Q: The target is a fungal CMP/dCMP-type deaminase domain-containing protein.

Target sequence: MFGDSTTHLHHLRRALDEARKSPPTATAFCVGAVIISPVGKIISTGYTGELPGNTHAEQCAFEKLAPELPPLGSILYTTMEPCSFRLSGNKPCVDRILDLGEGRIKTVVVGVKEPGDFVEENTGEGKLRKNGIEYVYVPGLEKDILEVAKSGHPKETGEKATV

Starting minibinder: NYSMAEERRLFNELVAEFLEAIKDDLGNPDKAFEKLFRVAKRFGKRKGLSKKVARMIKERLLYFFYKYMN

Predicted structure:
Amino acid sequence: MFGDSTTHLHHLRRALDEARKSPPTATAFCVGAVIISPVGKIISTGYTGELPGNTHAEQCAFEKLAPELPPLGSILYTTMEPCSFRLSGNKPCVDRILDLGEGRIKTVVVGVKEPGDFVEENTGEGKLRKNGIEYVYVPGLEKDILEVAKSGHPKETGEKATV
Amino acid sequence: NYSMAEERRLFNELVAEFLEAIKDDLGNPDKAFEKLFRVAKRFGKRKGLSKKVARMIKERLLYFFYKYMN
């Protein structure tokens, strides 16, 4: 097995374990996040809805660490891509990452690639790369991640049964 | 059947209709979620979409909602 991808997959699996703690809802993905120091230590964790206020996994990881900041060169692992835009008006997690300060989060590693959106410049990947942050997609866990993420969503039933 | 370009156009049009329908509900995901299903159903009927295409477009709109609404 190759080095960097195997290490990232290991930490993405930790982020997936965090996502499993998220209470399922009909209106949100269950997402998990882990912050890893440059020396491989777990700095913080988070999952969707862990803290009050319609919170994202990444947000929870940062808020639980506050007022401390991640060590310079930390890596953020998240099961799904951080958002660059929120219709609710809440601060997007891309902006939260950037507001930590230059060099704090060196790399963002994601387990599921975002499907197309209607403006390419508004992707979280694009904003992070523009600000010098490495963005890495690691395949291999998509099925498990999506199963957990969608655990509270309505299931399509009965549509084939019409006679 | 629809090409990738046609599906993208249909999706973008559906998103625009959804955003207009929820313009007063941007801080209320439960209300916006209810409207999503009504907007998607009405859109599919108006465009004469097959069940397969209507489901696919609705699933993409749901992903958009889950990603950007909360």
């Amino acid at each position: 097995m190759f080095g960097d991808s195997t290490t990232h997959l290991h930490h993405l699996r930790r982020a997936l374990d965090e996502a499993r703690k998220s209470p399922p809802t009909a209106t949100a993905f269950c997402v998990g996040a882990v912050i890893i120091s440059p020396v491989g230590k777990i700095i913080s964790t988070g999952y969707t809805g862990e803290l009050p206020g319609n919170t994202h996994a990444e947000q929870c990881a940062f808020e639980k660490l506050a007022p401390e900041l991640p060590p310079l060169g930390s890596i953020l692992y998240t099961t799904m891509e951080p958002c660059s835009f929120r219709l609710s008006g809440n601060k997007p997690c891309v902006d939260r990452i950037l507001d930590l300060g230059e060099g704090r989060i060196k790399t963002v590693v994601v387990g599921v690639k975002e499907p197309g959106d209607f403006v390419e410049e508004n992707t979280g990947e694009g904003k992070l790369r523009k600000n010098g942050i490495e963005y890495v997609y690691v395949p291999g866990l998509e099925k498990d991640i999506l199963e957990v993420a969608k655990s509270g969503h309505p299931k399509e039933t009965g549509e084939k049964a019409t006679v | 059947n629809y090409s990738m370009a046609e599906e993208r156009r249909l999706f973008n049009e559906l998103v625009a209709e959804f955003l207009e329908a929820i313009k007063d509900d941007l801080g209320n995901p439960d209300k916006a979620f209810e409207k999503l299903f009504r907007v998607a159903k009405r859109f599919g009927k108006r465009k004469g979409l097959s069940k397969k295409v209507a489901r696919m477009i609705k699933e993409r709109l749901l992903y958009f909602f889950y990603k950007y609404m909360n």

All structures and binding outcomes here are computed predictions, untested by experiment.

The first candidate carries L19F and F65S. The binder's Leu19 rests on the target's Leu87, and Phe65 on the target's Thr27. What is your verdict?

A: Unfavourable; predicted binding goes down. No reliable bound structure emerges. Serine probably gives up useful packing, but either change could be responsible.

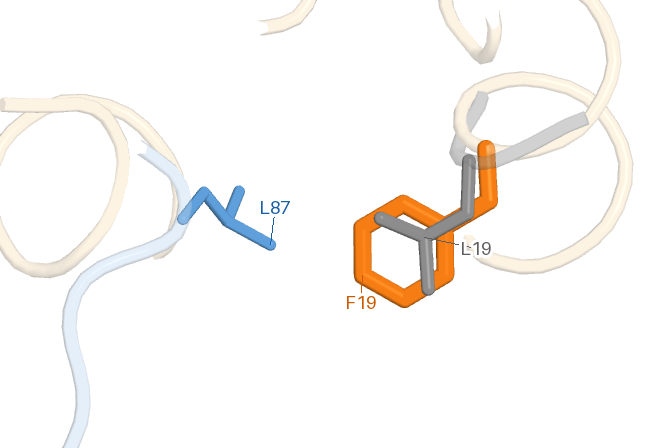
L19F beside the target's Leu87, with the old side chain gray, the new one orange and target residues blue. These views use one predicted model apiece and draw its polar contacts as dashes; a bond that most other predictions lack is treated as absent in the text.

Q: The binder's Asn70 hydrogen-bonds to the backbone of the target's Thr27 and, through its own backbone, to the target's His56 and Arg86. Does N70T retain less affinity than the incumbent, still the starting design?

A: Yes, it is predicted to retain less. Its placement is uncertain, but the shorter, branched threonine may not reach Thr27.

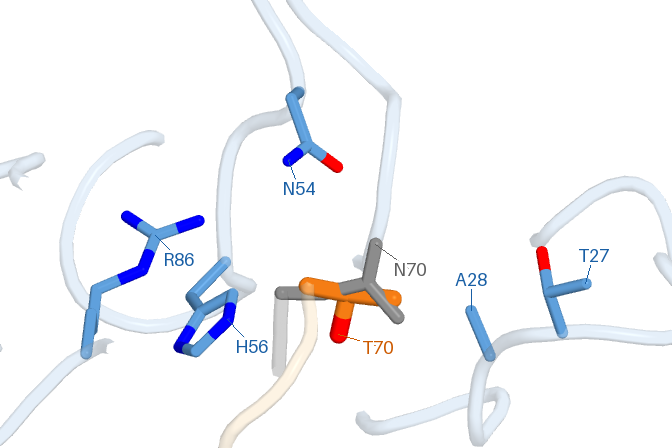
N70T near the target's Thr27, His56 and Arg86.

Q: The binder's Phe33 lies against the target's Thr27 and Pro154, and Tyr66 against the target's Thr27, Phe29 and His153. Which way do F33R and Y66E together push binding?

A: Sharply downward in the prediction, with no dependable arrangement of the complex. Swapping two aromatic rings for charged groups likely strips this patch of its packing.

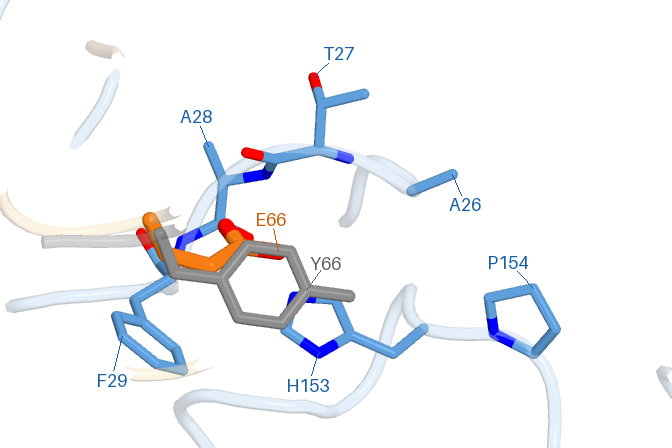
Y66E near the target's Thr27, Phe29 and His153.

Q: What would you anticipate from R8E with L19F? The binder's Arg8 hydrogen-bonds to the backbone of the target's Asp117, while Leu19 meets the target's Leu87.

A: A predicted decline. The geometry is unresolved, though glutamate could repel Asp117, and phenylalanine may fit poorly against Leu87.

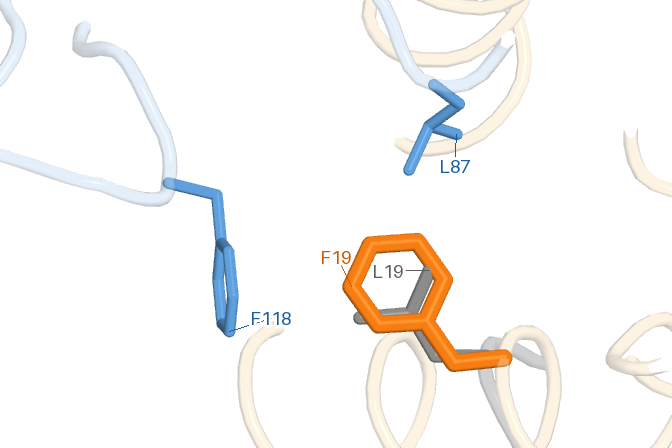
L19F with the target's Leu87 and Phe118.

Q: How do you judge R60G with Y66Q? The binder's Arg60 has no lasting target contact, and Tyr66 covers the patch around the target's Phe29.

A: Unfavourably; computed binding falls, and no trustworthy complex forms. Losing the ring may cost packing, and glycine may loosen the binder's third helix.

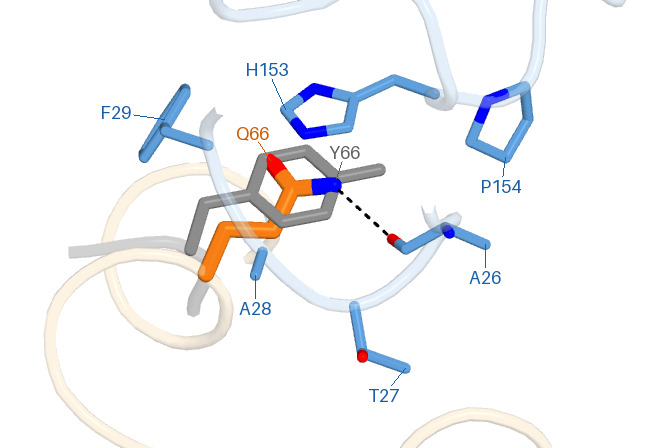
Y66Q near the target's Thr27, Phe29 and His153.

Q: Val15, in the binder's first helix, makes no consistent contact with the target. Does V15K hold less affinity than the incumbent?

A: No, it is predicted to hold more, and becomes the incumbent. Lysine forms a salt bridge with the target's Glu120, so its reach and charge probably explain the gain. The binder's Arg60 and Tyr68 also settle against the target's Pro115 and Cys83, respectively.

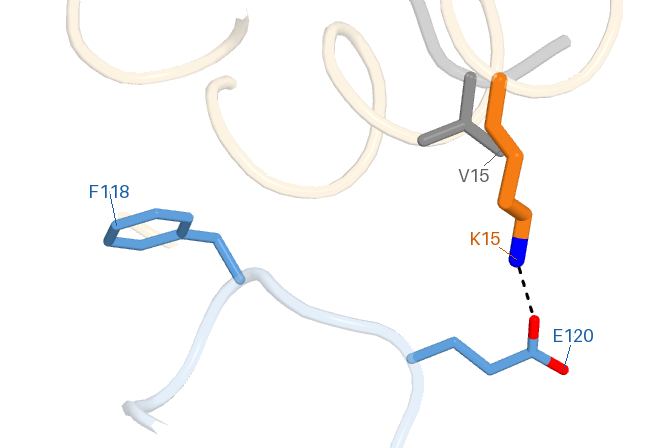
V15K with the target's Phe118 and Glu120.

Q: Where do Y66R and Y68N send binding? The binder's Tyr66 sits by the target's Phe29; Tyr68 touches the target's Cys83 and Phe85 and hydrogen-bonds to its Glu114 and Leu87.

A: Nowhere much in the prediction, so the incumbent stays. Arg66 keeps the tyrosine's partners and adds hydrogen bonds to the target's His153 and Ala26 backbone. Asn68 keeps Phe85 and Leu87 but loses Cys83 and Glu114. Gains and losses may cancel.

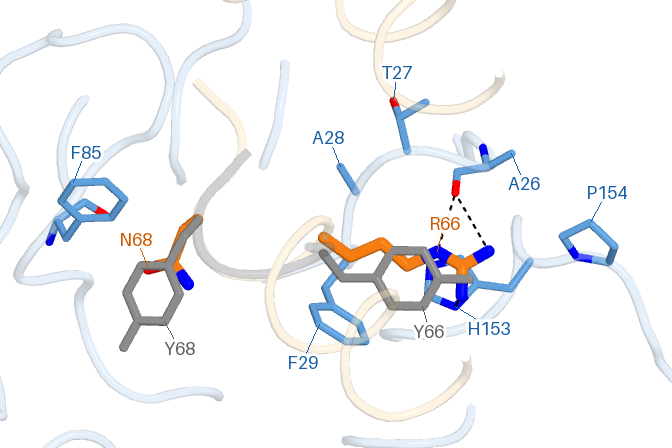
Y66R and Y68N with the target's Ala26, Phe29, Phe85 and His153.

Q: What do you expect from E7L with N70Q? The binder's Glu7 leans on the target's Phe118, and Asn70 meets the target's Thr27, Asn54, His56 and Arg86.

A: An improvement in modelled binding, and both changes carry forward. Leu7 still meets Phe118, plausibly suiting that ring better than a charge does. Gln70 hydrogen-bonds to both the side chain and backbone of Thr27, while its own backbone bonds to the target's Asn54, Arg86 and Ser88. The credit cannot be divided.

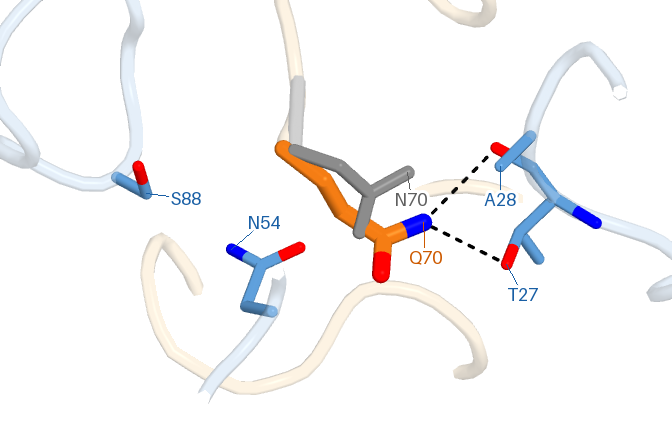
N70Q among the target's Thr27, Ala28, Asn54 and Ser88.

Q: What is the verdict on E59K with Y63W? The binder's Glu59 now lacks a regular partner, and Tyr63 nestles among the target's Phe29, Met80, Glu114 and Pro115.

A: Favourable; predicted binding rises, making this the incumbent. Trp63 keeps those neighbours and reaches the target's Val112 and Leu146, apparently filling the pocket better. Lys59 only grazes the target's Glu156, but may remove a repulsion. Either or both could help.

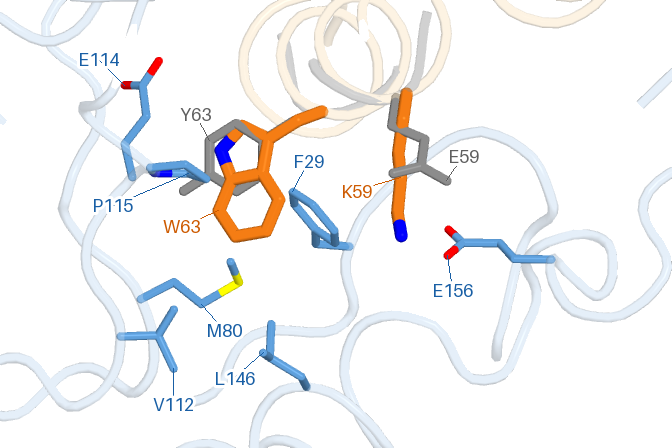
Y63W and E59K with the target's Phe29, Met80, Val112, Leu146 and Glu156.

Q: Does the candidate with K58L and Y68N retain less affinity? The binder's Lys58 has no stable contact here, while Tyr68 now touches the target's Glu121 and Asn122 as well as its earlier partners.

A: Yes, less is predicted. Leu58 finds no partner either, and Asn68 keeps only the target's Phe85 and a backbone bond to its Leu87. The missing ring is the likelier cause.

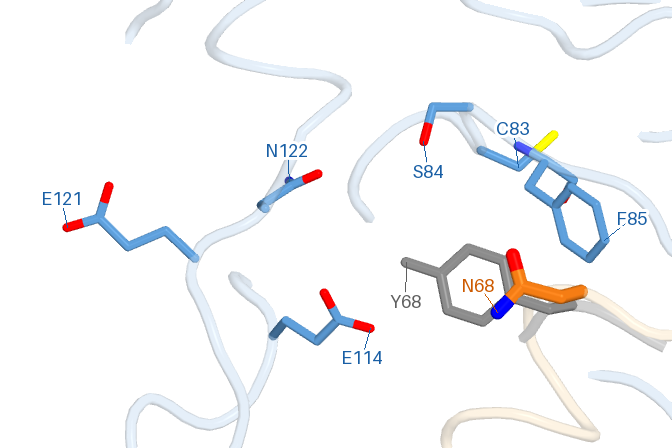
Y68N near the target's Cys83, Phe85 and Glu114.

Q: And which way does Y68N alone move binding, replacing that same well-connected tyrosine?

A: Downward, as modelled. Asn68 again loses much of the packing and the hydrogen bond to the target's Glu114, which suggests these matter. In the earlier tie, the binder's Arg66 may have compensated, or the tyrosine had less to lose.

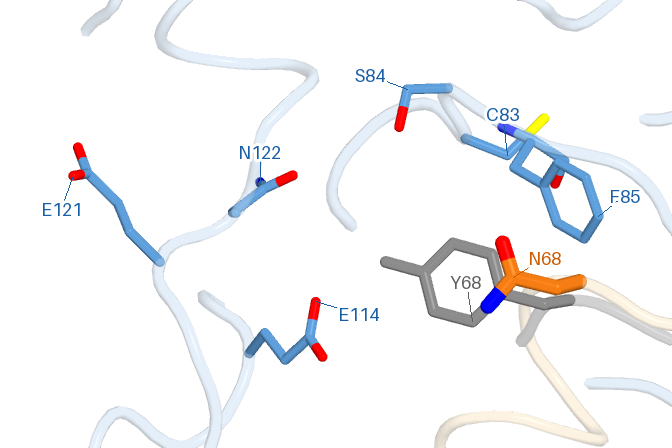
Y68N with the target's Phe85, Glu114, Glu121 and Asn122.

Q: Ile57, in the binder's third helix, just brushes the target's Phe118. What would you anticipate from I57S?

A: A large predicted decline, leaving no credible bound structure. So faint a contact does not explain it; isoleucine may instead hold the binder's helices together.

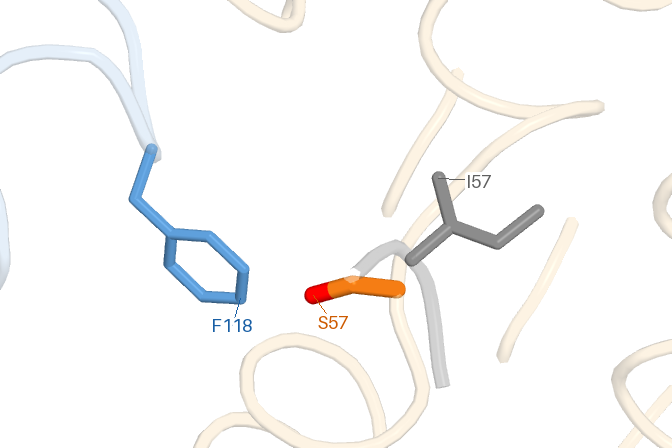
I57S beside the target's Phe118.

Q: How do you rate F11Y with Q70N? The binder's Phe11 presses on the target's Phe118 and Val119, and Gln70 bonds to the target's Thr27, Asn54, Arg86 and Ser88.

A: Neutral; computed binding is about flat, and the incumbent stands. Tyr11 adds a hydrogen bond to the target's Glu121, while Asn70 loses those to Asn54, Ser88 and the Thr27 side chain. These may offset each other.

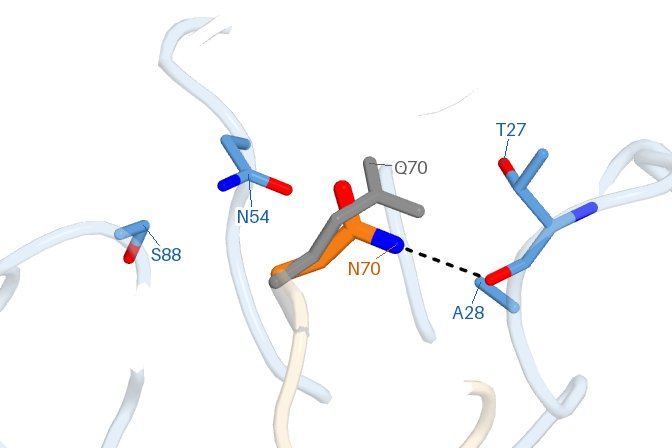
Q70N among the target's Thr27, Ala28, Asn54 and Ser88.

Q: Does R8V with D30T give up affinity? The binder's Arg8 now lies on the target's Phe118, and Asp30 skims the target's Thr27.

A: No, predicted affinity is about the same, and neither change is kept. Val8 still covers Phe118 and Thr30 stays peripheral, so neither charge seems essential.

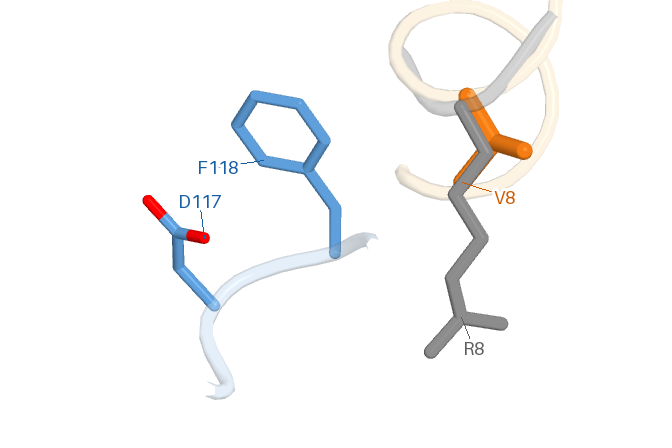
R8V beside the target's Asp117 and Phe118.

Q: In which direction do R55H and Y68M push binding? The binder's Arg55 hardly reaches the target's Glu159, while Tyr68 spans the patch around the target's Phe85 and Glu114.

A: Steeply downward, by prediction. His55 grazes the target's Glu156. Met68 touches the target's Phe85 and Leu87 but loses Glu114, and the binder's tail drops hydrogen bonds to the target's Thr27 and Ser88. Removing the tyrosine may unsettle that tail, though R55H could contribute.

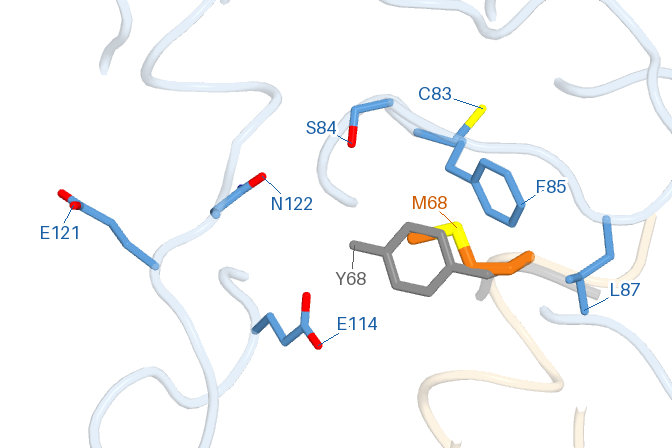
Y68M near the target's Phe85, Leu87 and Glu114.

Q: What do you expect from K15N with R60L? The binder's Lys15 now forms a salt bridge with the target's Glu121; Arg60 forms one with the target's Asp117 and touches its Phe118 and Val119.

A: A decline in modelled binding. Asn15 has no regular partner, and Leu60 rests on the target's Pro115 and Phe118. The lost salt bridges probably matter, though neither is isolated here.

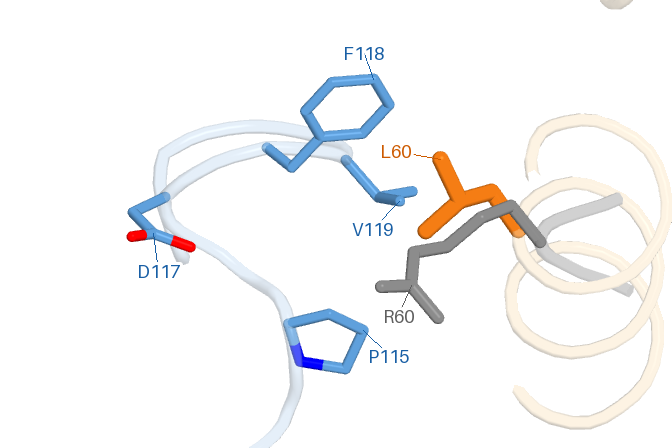
R60L among the target's Pro115, Asp117, Phe118 and Val119.

Q: Which design is best overall?

A: The one carrying E7L, V15K, E59K, Y63W and N70Q, predicted to bind far better than the start: NYSMAELRRLFNELKAEFLEAIKDDLGNPDKAFEKLFRVAKRFGKRKGLSKKVARMIKKRLLWFFYKYMQ

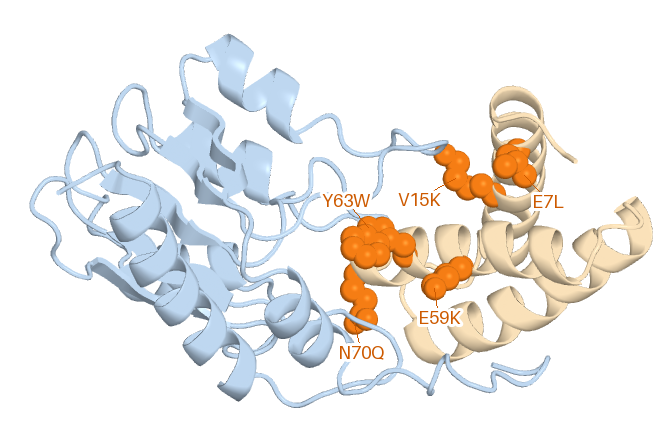
The final complex, with the target pale blue, the binder pale orange and the changed side chains as orange spheres.

Q: What does this target want from a binder?

A: The predictions favour large side chains on the binder's third helix: Trp63 in the pocket by the target's Met80, Tyr68 reaching the target's Phe85 and Glu114, and Tyr66, or possibly arginine, by the target's Phe29 and His153. They also favour positive charges at binder positions 15 and 60 facing the target's acidic loop, nonpolar surface at 7 and 11 against the target's Phe118, and a hydrogen-bonding amide at 70, probably best as glutamine.

They argue against serine at binder position 57, threonine at 70 and asparagine at 68. Paired changes also suggest keeping the binder's Leu19, Phe33 and Phe65, and avoiding glutamate or glutamine at 66 and methionine at 68.